Student: The target is barstar: MTNGSVPFKQVAIDASEIRDWPSFHAVFAKAFGFPDFYGRNMDAWIDSMTDLDDPSAGMSKVHSPPDGIVLVKVLNAKAFSKRCPEQYRALNDCSAFVNWRRLEQGSAPVLALSYHE

The starting antibody Fv, numbered sequentially along each chain, is: VH: DVQLQESGPSLVKPSQTLSLTCSVTGDGKKISGASWIRKFPGNRLEYMGFVKYKGYTKYNPSLKSRISITRDTSKNQYYLDLNSVTTEDTATYYCANRRATYWGQGTLVTVSA VL: DIVLTQSPATLSVTPGNSVSLSCRASQSVDLYLHWYQQKSHESPRLLIKYASTRLSGIPSRFSGSGSGTDFTLSINSVETEDFGMYFCQQVGTFPVTFGGGTKLEIK

All structures and binding effects here are computational predictions, with no experimental measurements behind them.

What does VL Val96Ser do?

Tutor: It is predicted to impair binding. Val96, in CDR-L3, only grazes barstar Ser56, and serine makes no lasting contact. The smaller, polar side chain may support this edge of the site less well. The starting design remains the current lead.

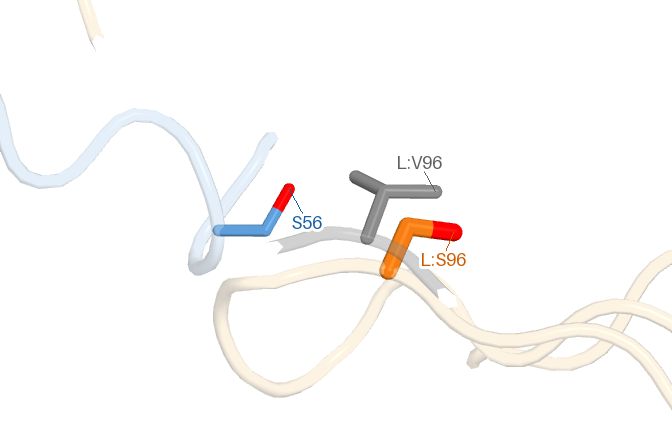
VL Val96Ser beside barstar Ser56, with the old side chain gray, the new one orange and target residues blue. Throughout, dashed lines are the polar contacts of just the one model drawn; the discussion ignores those that don't recur across predictions.

Student: And VH Lys54Leu, in CDR-H2?

Tutor: Predicted binding is essentially unchanged. Lysine brushes barstar Asp43, while leucine rests against the helical residues Asp43, Ala44 and Asp47. Elsewhere, VH Lys52 meets barstar Met59, and VH Thr101 and Tyr102 reach barstar Gln105. The added contacts bring no clear advantage, so the mutation is not kept.

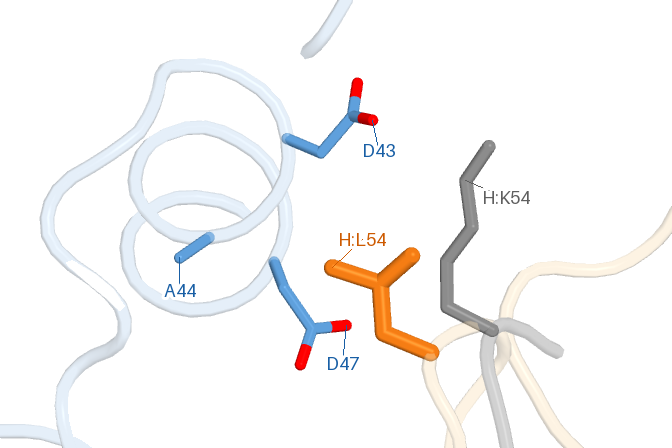
VH Lys54Leu with barstar Asp43, Ala44 and Asp47.

Student: What about VH Lys29Val?

Tutor: This variant is predicted to bind about as well as the current lead, which stays. Valine loses a faint CDR-H1 contact with barstar Glu104, while VL Tyr50 gains a hydrogen bond to barstar Asp53. The lysine apparently contributes little.

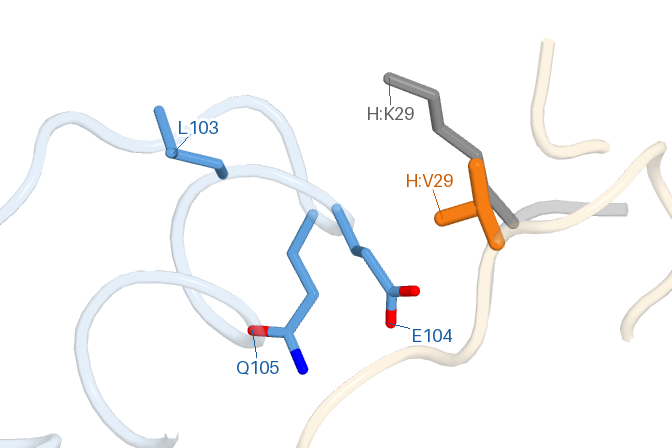
VH Lys29Val near barstar Leu103, Glu104 and Gln105.

Student: How does the framework mutation VL Lys49Arg fare?

Tutor: It leaves predicted binding about the same. Both positive side chains form a salt bridge with barstar Asp67, so either seems to serve. Lysine stays.

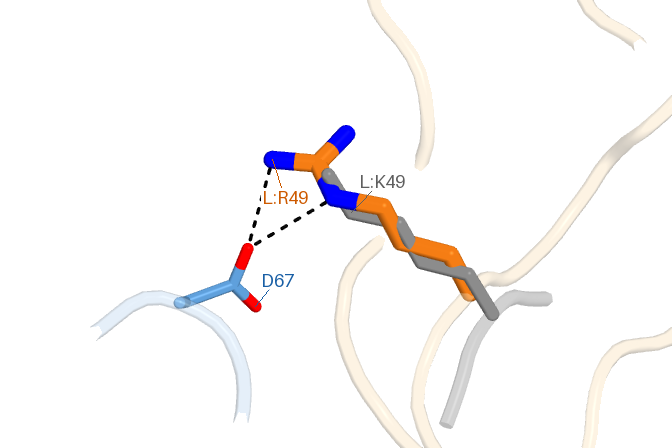
VL Lys49Arg with barstar Asp67.

Student: What happens with VH Ser32Ala?

Tutor: No real change in binding is predicted. Serine and alanine both just skim barstar Gln105 from CDR-H1, suggesting the hydroxyl matters little in this design. The mutation is set aside.

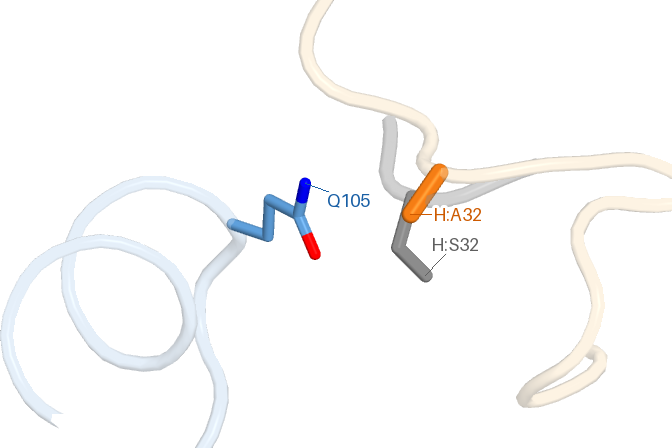
VH Ser32Ala beside barstar Gln105.

Student: And VH Tyr56Asp?

Tutor: That is predicted to impair binding severely, and it is dropped. The CDR-H2 tyrosine lies against barstar Phe37 and Met59, whereas the variant cannot be placed reliably on the target. Aspartate probably fails to cover this hydrophobic patch, and it brings negative charge to an already acidic surface.

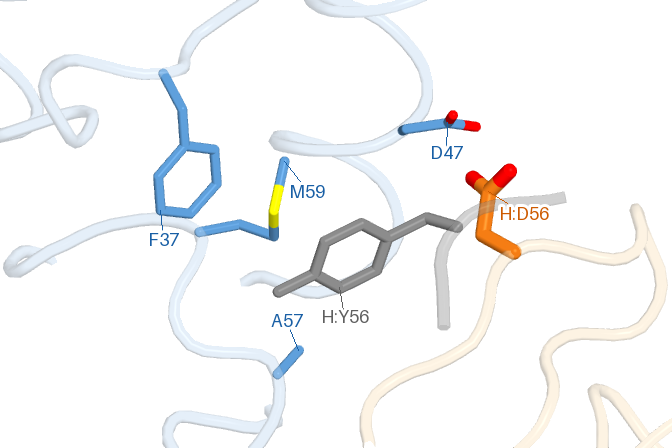
VH Tyr56Asp with barstar Phe37, Asp47, Ala57 and Met59.

Student: What if VH Lys52Leu and VH Tyr53Leu come together?

Tutor: The pair is predicted to impair binding greatly, leaving no trustworthy model of the complex. In the current lead, Lys52 forms a salt bridge with barstar Asp51 and a hydrogen bond to the Asp47 backbone, while its CDR-H2 neighbor Tyr53 has no stable contact. Leucine can make neither bond, so losing the lysine is the likelier cause, though this variant cannot separate the mutations. Neither is kept.

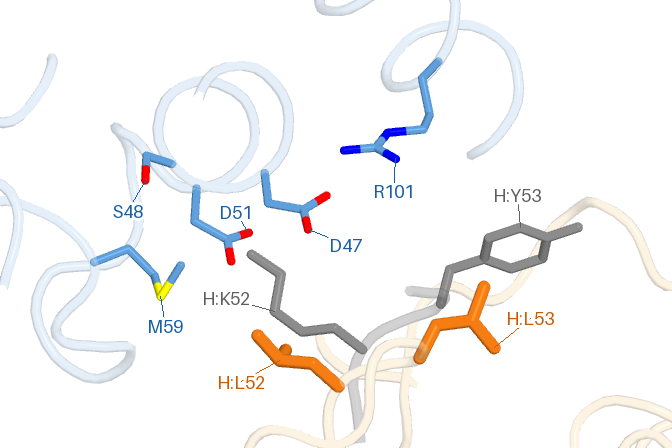
VH Lys52Leu and Tyr53Leu near barstar Asp47, Ser48, Asp51, Met59 and Arg101.

Student: How about VH Tyr53Gln with VL Tyr32Asp?

Tutor: A large loss of binding is predicted, and both are discarded. VL Tyr32, in CDR-L1, normally sits against barstar Pro55, but this variant's binding position is uncertain. Replacing a ring with a negative charge near barstar Asp53 could be responsible, although the VH mutation may contribute.

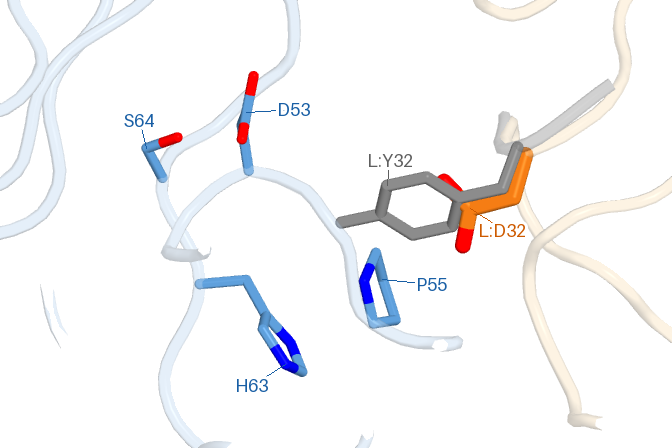
VL Tyr32Asp, laid onto the earlier design's pose, with barstar Asp53, Pro55, His63 and Ser64.

Student: What does VL Leu31Gln do?

Tutor: Its predicted effect on binding is neutral. Glutamine leans on barstar Pro66 as leucine does, so this CDR-L1 position seems to accept a polar side chain of similar size. The current lead stands.

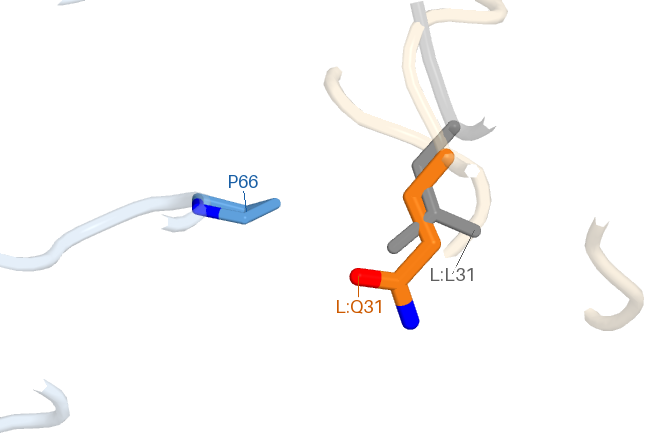
VL Leu31Gln against barstar Pro66.

Student: And VL Tyr32Lys by itself?

Tutor: It is predicted to impair binding sharply, and is rejected. The ring that met barstar Pro55 is gone, and no dependable pose emerges. Although barstar is acidic, a flexible positive side chain seems a poor substitute for tyrosine here.

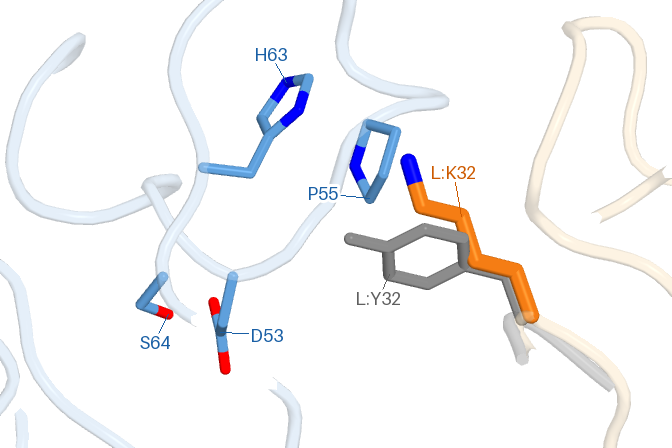
VL Tyr32Lys, laid onto the earlier design's pose, with barstar Asp53, Pro55, His63 and Ser64.

Student: What comes of VH Phe50Tyr?

Tutor: This mutation is predicted to impair binding heavily. Phe50, in CDR-H2, presses against barstar Ala57, and with tyrosine the complex cannot be modelled with confidence. The added hydroxyl may crowd a snug nonpolar contact or be buried without a partner. Phenylalanine stays.

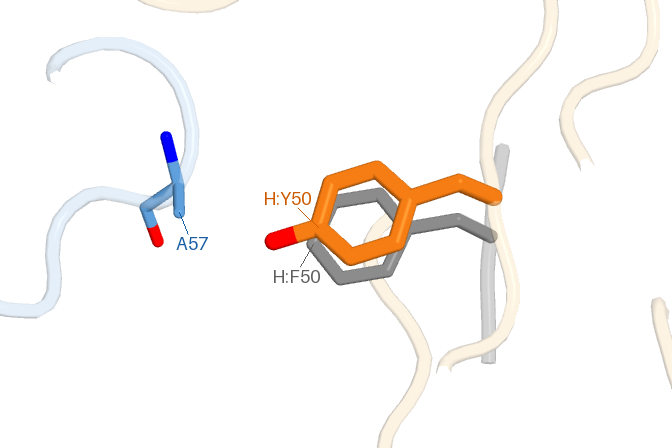
VH Phe50Tyr beside barstar Ala57.

Student: And VL Tyr32Phe?

Tutor: It is predicted to impair binding, though less than lysine there. Phenylalanine keeps the contact with barstar Pro55, so that contact does not explain the loss. The comparison suggests that both the ring and its hydroxyl matter, and tyrosine is retained.

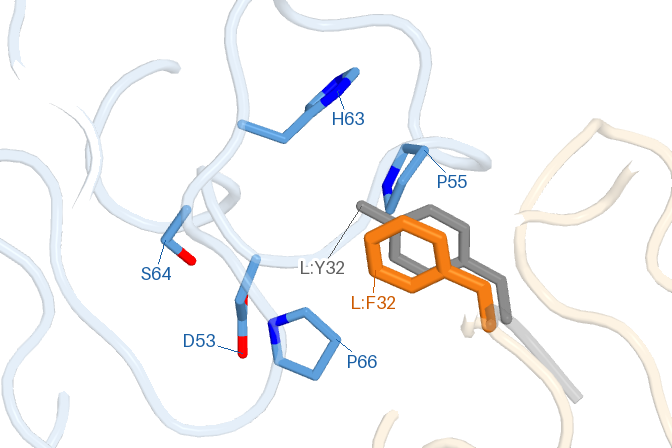
VL Tyr32Phe with barstar Asp53, Pro55, His63, Ser64 and Pro66.

Student: What about VH Lys29Arg with VH Tyr53Leu?

Tutor: Together they are predicted to improve binding, and this variant becomes the current lead. Arg29 forms a salt bridge with barstar Glu104, which lysine only grazed, perhaps thanks to arginine's longer reach. Leu53, like the tyrosine, has no persistent contact. VL Tyr50 also gains the hydrogen bond to barstar Asp53 seen with VH Lys29Val. The salt bridge is a plausible cause, but neither mutation is tested alone. Tolerance of Leu53 here also points to VH Lys52Leu as the problem in the earlier pair.

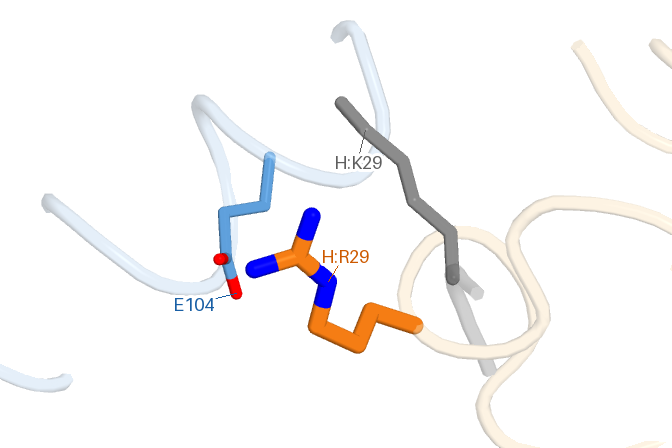
VH Lys29Arg with barstar Glu104, the old binder laid onto the new pose.

Student: How do VH Arg99Asn and VL Leu31Phe fare together?

Tutor: They are predicted to impair binding substantially, and neither is carried forward. Arg99, in CDR-H3, forms a salt bridge with barstar Asp53 despite lying near the positive Arg102. Asparagine loses that bridge and only brushes barstar Ser107, while VL Phe31 maintains the contact with Pro66. The bridge probably outweighs any repulsion, though the bulkier phenylalanine could share the blame.

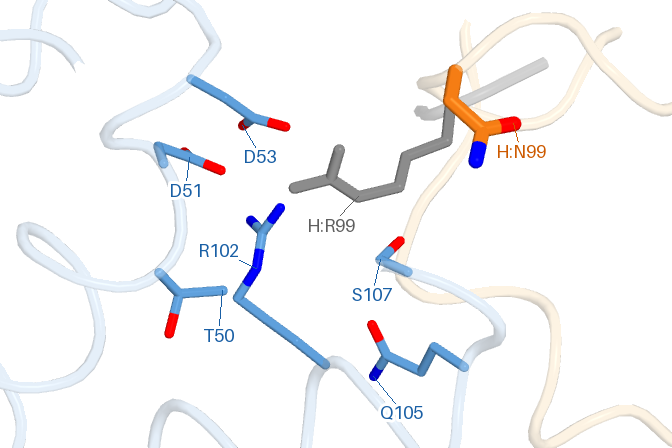
VH Arg99Asn with barstar Thr50, Asp51, Asp53, Arg102, Gln105 and Ser107.

Student: What does VH Lys54Leu do in the current lead?

Tutor: Here it is predicted to improve binding, and it joins the current lead. Leucine settles against barstar Asp43 and Asp47, replacing lysine's glancing contact with Asp43. Close packing may help, but similar contacts brought no predicted gain in the starting design. The effect seems to depend on VH Arg29, the adjacent Leu53, or both.

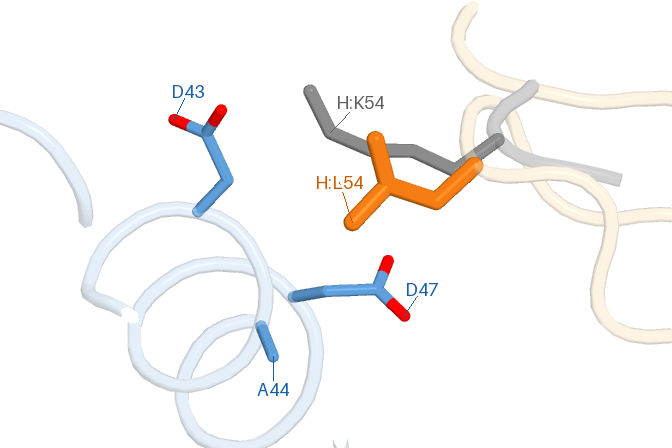
VH Lys54Leu with barstar Asp43, Ala44 and Asp47.

Student: And VH Lys58Asn?

Tutor: That is predicted to impair binding, so lysine stays. From CDR-H2, Lys58 donates a hydrogen bond to the backbone of barstar Ser56. Asparagine makes only slight contact there, probably because it is too short.

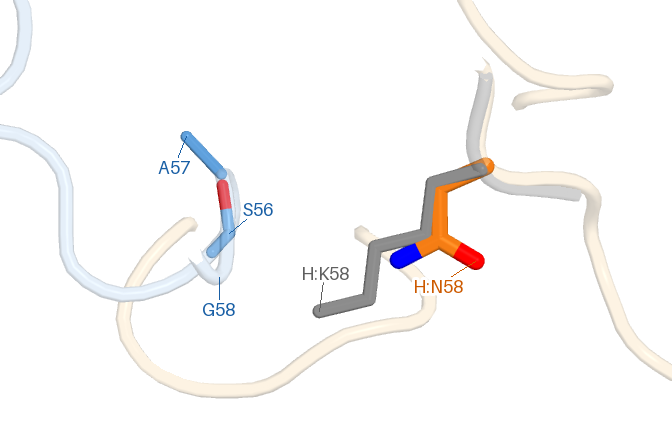
VH Lys58Asn near barstar Ser56, Ala57 and Gly58.

Student: Which design is best overall?

Tutor: The one carrying VH Lys29Arg, Tyr53Leu and Lys54Leu. It is predicted to bind far better than the starting design, with a confidently modelled interface.

Its sequence is: VH: DVQLQESGPSLVKPSQTLSLTCSVTGDGRKISGASWIRKFPGNRLEYMGFVKLLGYTKYNPSLKSRISITRDTSKNQYYLDLNSVTTEDTATYYCANRRATYWGQGTLVTVSA VL: DIVLTQSPATLSVTPGNSVSLSCRASQSVDLYLHWYQQKSHESPRLLIKYASTRLSGIPSRFSGSGSGTDFTLSINSVETEDFGMYFCQQVGTFPVTFGGGTKLEIK

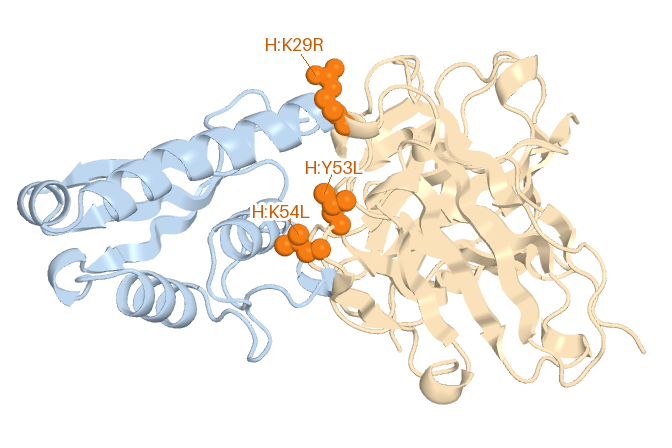
The final complex, with barstar pale blue, the antibody pale orange and side chains that differ from the start as orange spheres.

Student: So what does barstar want from a binder?

Tutor: The predictions favor long, positive side chains that reach its acidic residues: VH Lys52 for Asp47 and Asp51, VH Arg98 for Asp51 and Asp54, VH Arg99 for Asp53, and VH Arg29 for Glu104. VH Lys58 supplies a hydrogen bond to the Ser56 backbone. Support for Arg29, Lys52 and Arg99 comes from paired mutations, and for Arg98 from contacts alone.

They also favor particular aromatic side chains: VH Phe50 against barstar Ala57, VH Tyr56 against Phe37 and Met59, and VL Tyr32 against Pro55 and Pro66. In the final model, that VL tyrosine also hydrogen-bonds to the barstar Ser64 backbone, which may explain its advantage over phenylalanine. Valine is preferred to serine at VL position 96, and leucine suits VH position 54 once Arg29 and Leu53 are present.

The changes to avoid are replacing those rings with charges, adding a hydroxyl to VH Phe50, removing it from VL Tyr32, and shortening or neutralizing the positive side chains that bond to barstar.